The target is an S-layer domain-containing protein from Pseudobacteroides, possibly just one domain of it: MKSKIRSRLLNLVIAVSLISIPSNYSLAENPSIDTAANNLVNLKIMQGYGDGDLRLQNKINRSEFVTLIVKMLGYDSDSDLDTYKLSFKDVSKTNWAYNYIKAAVKNKLAYGTNENKFNPANNITYAEALTVMVRALGYENSLKGQWPQNVIEKASELGIDNNIELEPNTQITRGEMALIIDNSISIETVD

The starting design is an 82-residue minibinder with four helices: MDEDLLTLVQLAQRPRIRKFLFRQAKRALEKNLGGDEPTIARLDALYEEIDRRRAAGETGEALERVIEEFAAVVNDVQKAAR

Folding the sequences together gives this model.
């Protein structure tokens, strides 16, 4: 916990040190999936597997999905996370994603089922990914209309879906999720 | 540490990434380091002013004064966090 606090102070010092440097606004390039994934790796939001492969073509499961969002928002570094207890039947403390699922549930980004399960291995559809992202950014209360069209329209308004054209029920890949997150990292969160 | 710092410095030259890093630092001040509400609001206002002026292409002493004020507030926050 203390090392994560020190790392965030370092990020503040970096931001201050670079505010005086002229910015290069190379905005003509729309990021590819590979560019988005590399950005997330460099930001410590995404990581590869033991062989260094990001496996961007693999379908993303629910554990991986919440891990990326929790890291994007910094919820895995919260000092009060250790006091929260997770009680889902299908999430053991030995699960690699245990602390990330805990952070997601504590911060109301994800919920269990009525059977007290998280379903960590389930794939995620495009509409489900947009729903959680809109919630995570704080825009859930501004949704109007029927799901899933309401979250698709909100995502377009915010730029979450830039360079993405998927059917709502399509199960998304790790690479497609990386693009969703990279599109979202500078969107202002709303209380 | 050295490699991570250099990578973050290179990324922070991009306005979207710099804004993201600032928001993460601001959240850390709010949640973990005891930054008070007036100080965080001042950092936020100064950051947005700097960002707006740079996006408009402004350079010069007026912008530098805002940057110096931002840096002074950051220094005060870092001293208080020790």
């Amino acid at each position: 916990m203390k090392s994560k606090i020190r790392s965030r102070l370092l990020n503040l010092v970096i931001a201050v040190s670079l505010i005086s440097i002229p910015s290069n606004y190379s905005l003509a390039e729309n990021p590819s999936i590979d560019t988005a994934a590399n950005n997330l790796v460099n930001l410590k939001i995404m990581q590869g597997y033991g062989d260094g492969d990001l496996r961007l073509q693999n379908k993303i499961n629910r554990s991986e999905f919440v891990t990326l969002i929790v890291k994007m928002l910094g919820y895995d570094s919260d000092s009060d996370l250790d006091t929260y207890k997770l009680s889902f039947k299908d999430v053991s403390k030995t699960n690699w994603a245990y602390n990330y699922i805990k952070a997601a549930v504590k911060n109301k980004l994800a919920y269990g089922t009525n059977e007290n399960k998280f379903n960590p291995a389930n794939n995620i559809t495009y509409a489900e990914a947009l729903t959680v992202m809109v919630r995570a950014l704080g825009y859930e209360n501004s949704l109007k209309g029927q799901w899933p069209q309401n979250v698709i329209e909100k995502a377009s308004e915010l730029g979450i879906d830039n360079n993405i054209e998927l059917e709502p029920n399509t199960q998304i890949t790790r690479g497609e999720m990386a693009l969703i997150i990279d599109n979202s990292i500078s969107i202002e969160t709303v209380d | 540490m050295d490699e991570d710092l250099l990578t973050l410095v290179q990324l922070a030259q991009r306005p979207r990434i710099r804004k993201f890093l600032f928001r993460q630092a601001k959240r850390a001040l709010e949640k973990n380091l005891g930054g008070d509400e007036p100080t965080i609001a001042r950092l936020d206002a100064l950051y947005e002013e700097i960002d707006r002026r740079r996006a408009a292409g402004e350079t010069g002493e007026a912008l530098e004064r805002v940057i110096e004020e931002f840096a002074a507030v950051v220094n005060d926050v870092q001293k208080a966090a020790r």

All structures and outcomes here are computed rather than measured, with binding judged from the predicted interfaces.

Binder helices 1 and 2 lie across target N42, L43, I45, M72 and I185, with binder F20 touching the last four. Around this largely hydrophobic patch, binder D4, R16, R23 and R27 form salt bridges with target K44, D182, E188 and D78, respectively. Helices 3 and 4 meet a greasy stretch near the target's N-terminus, including V16, L18 and I19. Each trial is compared with the parent sequence, the best design up to that point.

## Trial 1: T7→H + R16→M

What T7→H + R16→M does to predicted binding is weaken it. In the parent, T7 on helix 1 rests against target N42, while R16 on helix 2 pairs with target D182 and hydrogen-bonds to its backbone. The variant has no reliable placement on the target. Methionine cannot replace arginine's charge, but the histidine may also contribute. The starting design remains the parent.

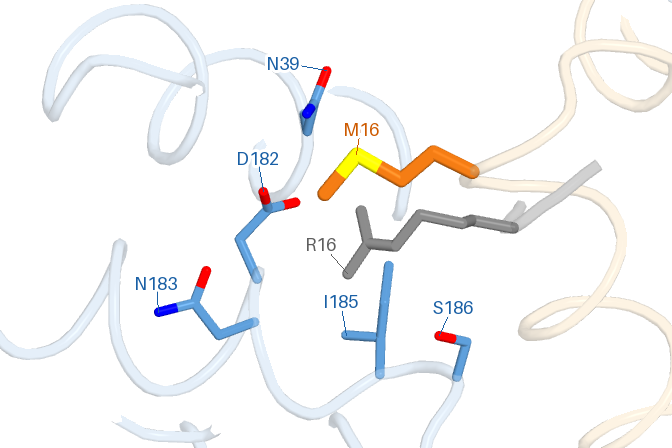
R16→M overlaid on the earlier pose near target D182, I185 and S186, with the old side chain gray, the new one orange and target residues blue. These views use one predicted model apiece and draw its polar contacts as dashes; only those that persist from model to model count as bonds in the text.

## Trial 2: R54→F

The predicted effect of R54→F is unfavorable for binding. R54, on helix 3, donates hydrogen bonds to the backbone of target L18, I19 and I21. A phenylalanine side chain cannot do this, which may be why no dependable complex emerges despite the hydrophobic neighbors. The edit is dropped.

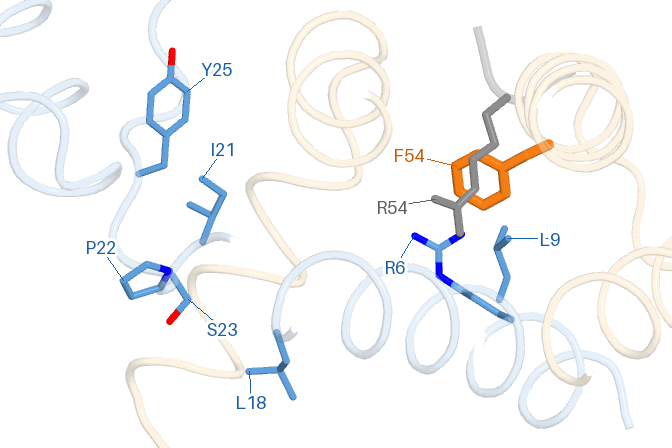
R54→F with target L18, I21, P22 and S23.

## Trial 3: R14→D

Here's the takeaway for R14→D: predicted binding improves. In the loop between helices 1 and 2, R14 only grazes target N39, whereas D14 sits against target Y25 and hydrogen-bonds to it. A short acceptor seems to suit that tyrosine, although binder I17, R18 and R54 each give up a contact. D14 is carried forward.

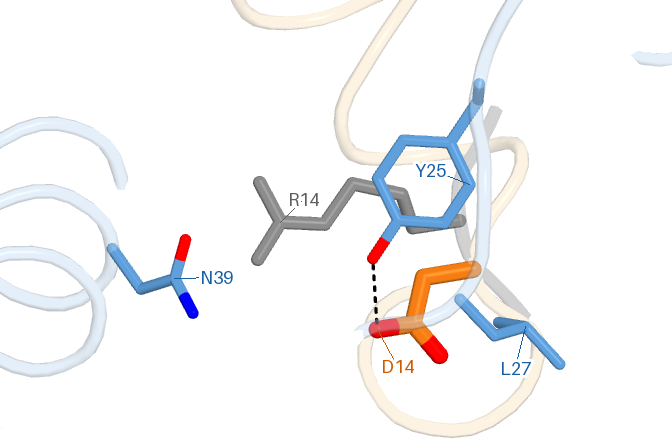
R14→D with target Y25, L27 and N39.

## Trial 4: Q13→R

When Q13→R is applied, binding should stay about the same. At the end of helix 1, glutamine skims target L18, I19, I21, S23 and Y25, and arginine skims only the last two. Neither takes a firm hold, so the added charge probably has little to act on. New contacts from helix 4 bring no clear benefit, and the parent is unchanged.

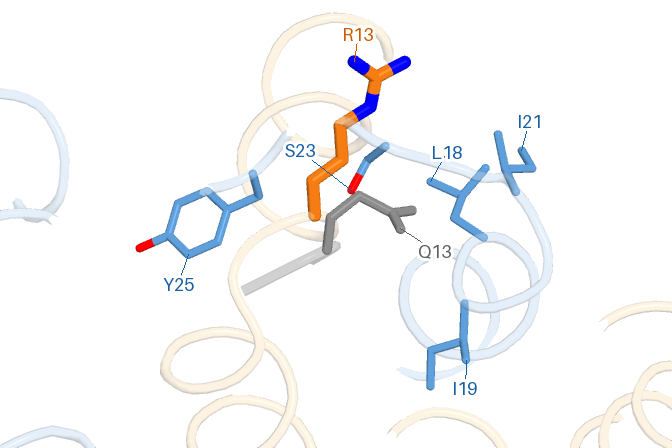
Q13→R with target L18, I19, I21, S23 and Y25.

## Trial 5: K19→H

What K19→H does to binding, as modelled, is strengthen it. K19 on helix 2 forms a salt bridge with target E188, while H19 has no lasting contact, and binder R23 loses its own bridge to E188. Meanwhile, binder P15, R16 and Y47 gain packing against target L27, I185 and V16, respectively. The benefit may be indirect, with closer packing outweighing exposed charge pairs. H19 joins the parent sequence.

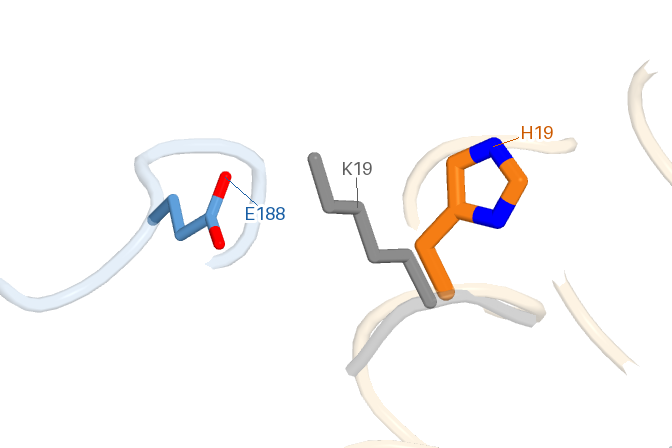
K19→H with target E188.

## Trial 6: Q24→H

For Q24→H, the computed effect on binding is unfavorable. Both residues at this helix 2 position hydrogen-bond to the backbone of target M72, and histidine also leans on target L73. Binder N32 loses its packing against target D78. The rigid ring may fit less comfortably than a flexible amide, but the contacts give no clear explanation. Q24 stays.

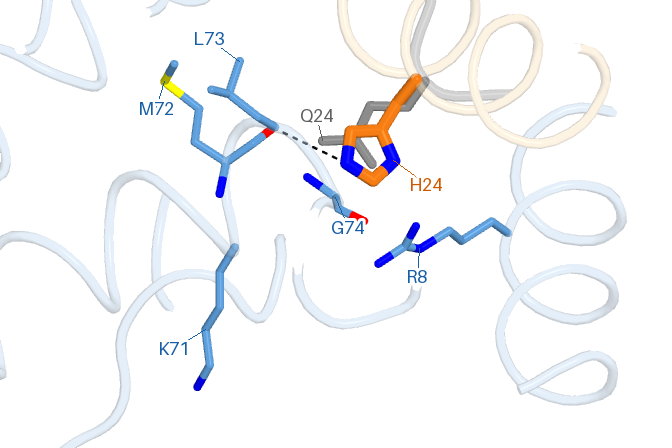
Q24→H with target M72, L73 and G74.

## Trial 7: R18→K + I50→M

The takeaway for R18→K + I50→M is that predicted binding holds steady. On helix 2, lysine lies against target I19 just as arginine does, presumably through the hydrocarbon stem they share. On helix 3, neither I50 nor M50 keeps a consistent hold on the target. Binder R23 regains its bridge to target E188 without an overall gain. Neither edit is kept.

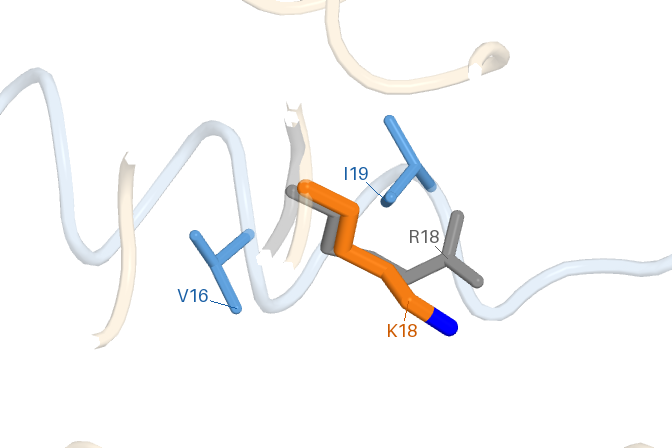
R18→K with target V16 and I19.

## Trial 8: I17→L + K31→Y

When I17→L + K31→Y is applied, binding is expected to weaken sharply. Both positions are on helix 2 and make only glancing contact in the parent. L17 now packs against target I185 and Y31 against target D78, while binder N32 loses its packing on D78. Removing a positive charge beside this acidic loop could be costly, as could reshaping position 17, but the trial cannot separate the two. Both are discarded.

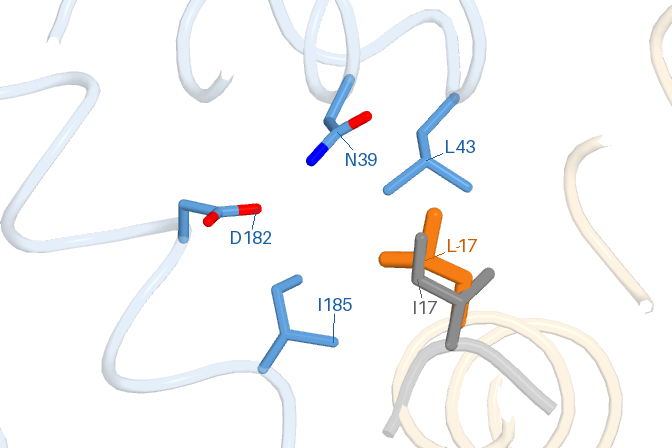
I17→L with target N39, L43, D182 and I185.

## Trial 9: D4→E

What D4→E does to predicted binding is leave it much as it is. D4 on helix 1 forms a salt bridge with target K44, which the longer glutamate only brushes. The charge is retained, and the exact geometry of this pair appears to matter little. The parent keeps D4.

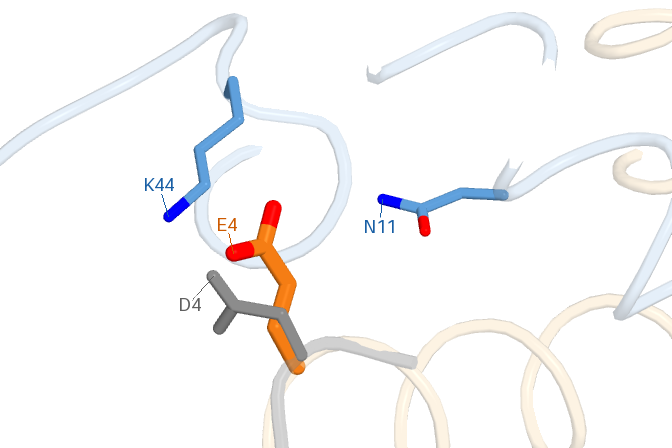
D4→E with target N11 and K44.

## Trial 10: I17→L + F20→L

The modelled effect of I17→L + F20→L is unfavorable for binding. On helix 2, L17 settles against target N39 and L43, but L20 keeps only target L43 and I185, losing the ring's reach to I45 and M72. Leucine may be too small for this patch. However, I17→L also appears in the weakened variant of trial 8, so it may share the blame. Neither edit is adopted.

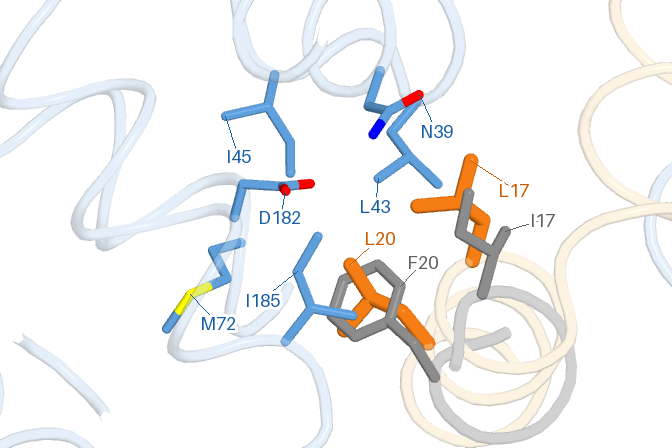
F20→L and I17→L with target N39, L43, I45, M72 and I185.

## Trial 11: F70→K

Here's the takeaway for F70→K: computed binding deteriorates. F70 on helix 4 rests on target V16, while K70 finds no stable partner. The binder shifts, and its R16 loses contact with target I185. A charged side chain is a poor match for valine and might also disturb the binder's own helix packing. F70 is retained.

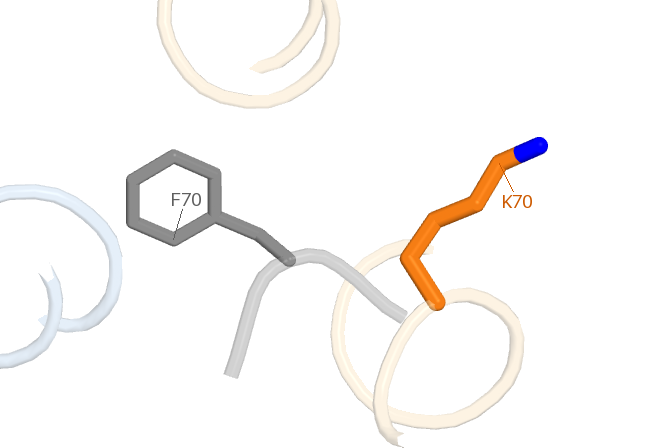
F70→K with the old binder overlaid on the new pose and no target residue near enough to draw.

## Trial 12: A25→L

With A25→L applied, the strength of binding should be largely unchanged. A25 on helix 2 touches target L12, and the larger leucine also reaches target L9 and V13. The chemistry is well matched, yet extra hydrophobic contact with this N-terminal stretch seems to earn little. The parent stays as it is.

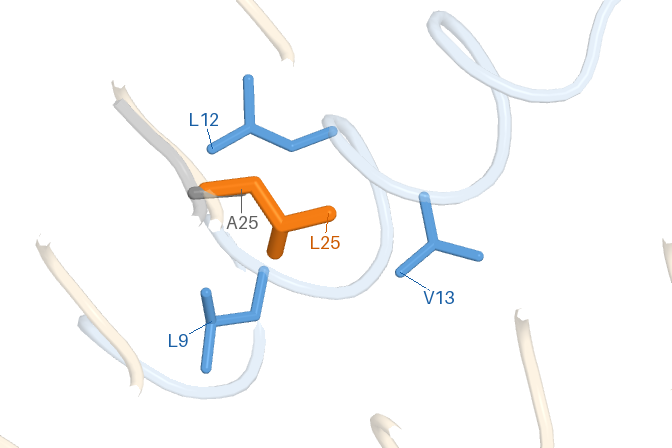
A25→L with target L9, L12 and V13.

## Trial 13: R82→K

What R82→K does to expected binding is leave it about level. The binder's last residue lies beyond helix 4 and only grazes target R6, whether as arginine or lysine. Binder N32 loses its packing on target D78, as it also does in trial 12, so that loss alone is a poor guide to outcome. The edit is not kept.

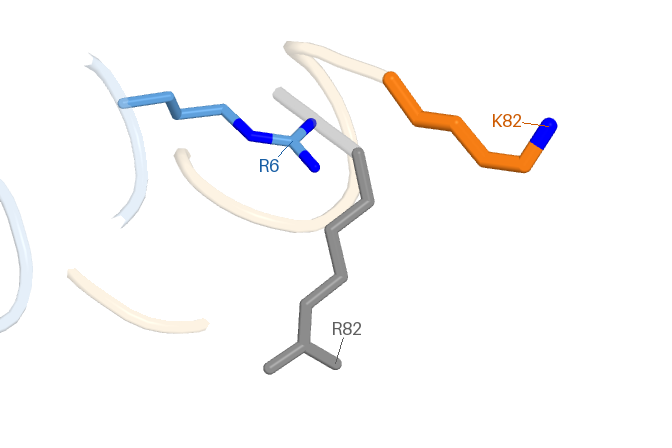
R82→K near target R6, with the old binder overlaid on the new pose.

## Trial 14: F20→Y + R23→H

The predicted effect of F20→Y + R23→H is strongly favorable for binding. On helix 2, Y20 keeps the ring's contacts with target L43, I45, M72 and I185 and adds a hydrogen bond to the M72 backbone. R23's bond to the target I185 backbone disappears, and H23 makes no regular contact.

The binder shifts: its I17 now packs against target N39 and L43, and its N32 hydrogen-bonds to target D78, while its Q24 releases the M72 backbone. Tyrosine's combination of ring and hydroxyl is an appealing explanation, but neither edit is tested alone. Both enter the parent sequence.

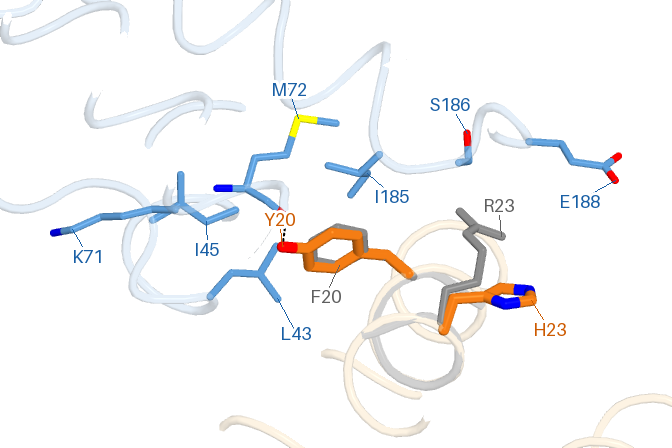
F20→Y and R23→H with target L43, I45, M72, I185 and E188.

## Trial 15: L11→R + K31→E

The takeaway for L11→R + K31→E is that modelled binding deteriorates severely. In the parent, L11 on helix 1 lies against target N42 and L43, and K31 on helix 2 packs on target D78 and pairs with D80. The variant cannot be placed with confidence. One edit brings charge to a hydrophobic contact and the other sets an acid beside two acids, so either could be responsible. Both are rejected.

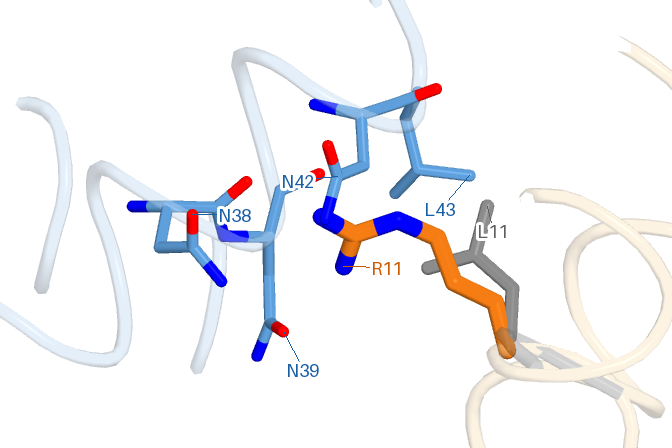
L11→R overlaid on the earlier pose near target N38, N39, N42 and L43.

## Trial 16: R27→E

When R27→E is applied, binding should weaken greatly. R27 on helix 2 lies along target Y75 and forms a salt bridge with target D78. Glutamate does neither and merely brushes target L73. The binder moves, and its K31 and N32 also lose their grip on D78, suggesting that the acidic loop repels the new charge. R27 stays.

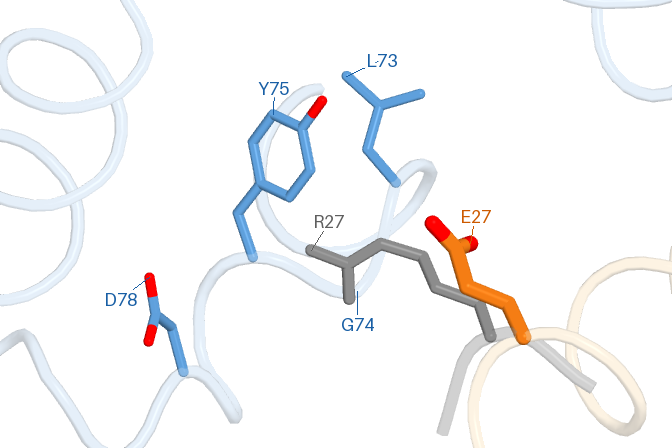
R27→E with target L73, G74, Y75 and D78.

## Trial 17: Y20→V

What Y20→V does to predicted binding is weaken it drastically. The helix 2 tyrosine spans target L43, I45, M72 and I185, and with valine there is no credible bound arrangement. Valine is probably too short to cover the patch, lacks the hydroxyl that bonds to the M72 backbone, and is a relatively poor helix former. The parent keeps Y20.

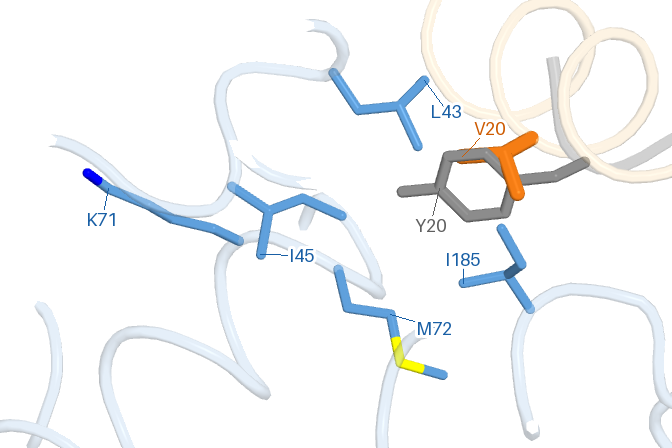
Y20→V with target L43, I45, M72 and I185.

## Trial 18: T7→H

For T7→H, the expected effect on binding is unfavorable. On helix 1, histidine keeps threonine's contact with target N42 and adds a hydrogen bond to its backbone. However, binder L11 and I17 both lose target L43, and I17 also loses N39. The bulkier ring may prop the binder away from the hydrophobic patch. This edit could thus account for some of the loss in trial 1, though the parent differs. T7 stays.

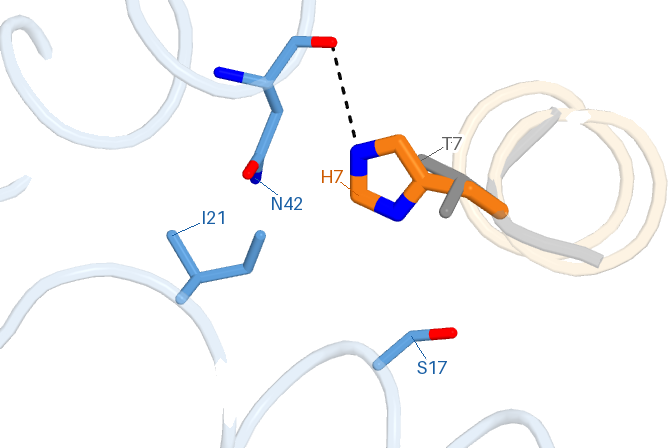
T7→H near target S17, I21 and N42, with the old binder overlaid on the new pose.

## What this target wants

The best design comes from trial 14 and carries R14→D + K19→H + F20→Y + R23→H: MDEDLLTLVQLAQDPRIRHYLFHQAKRALEKNLGGDEPTIARLDALYEEIDRRRAAGETGEALERVIEEFAAVVNDVQKAAR

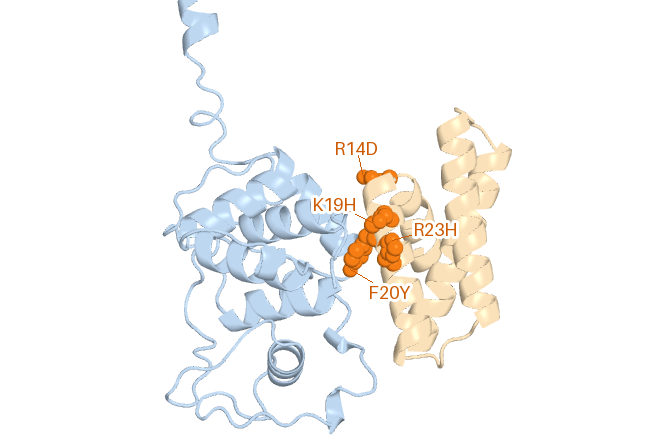
The whole final complex, with the target pale blue, the binder pale orange and side chains that differ from the start as orange spheres.

Its interface is confidently modelled, and its predicted binding is far better than the starting design's. Helices 1 and 2 carry nearly all the contact, and the early contacts with the target's N-terminal stretch no longer feature.

The predictions favor a large aromatic at binder position 20, covering target L43, I45, M72 and I185. The best design uses tyrosine, which also bonds to the M72 backbone. Hydrophobic L11, I17 and L21 of the binder gather around target L43, with a compact T7 beside target N42. At the edges, the predictions favor positive charge facing the target's acids: R27 toward D78 most clearly, and probably K31 toward D80 and R16 toward D182. Polar Q24 and N32 add hydrogen bonds to the target's L73 backbone and to D78 and S79, respectively.

They disfavor a small side chain at binder position 20, negative charge facing the target's D78–D80 loop, and histidine at binder position 7 or 24. Replacing binder R54 with phenylalanine or F70 with lysine also hurts predicted binding in earlier parents. Salt bridges to target E188 appear dispensable, and an added contact seems worth little if it loosens the packing around target L43.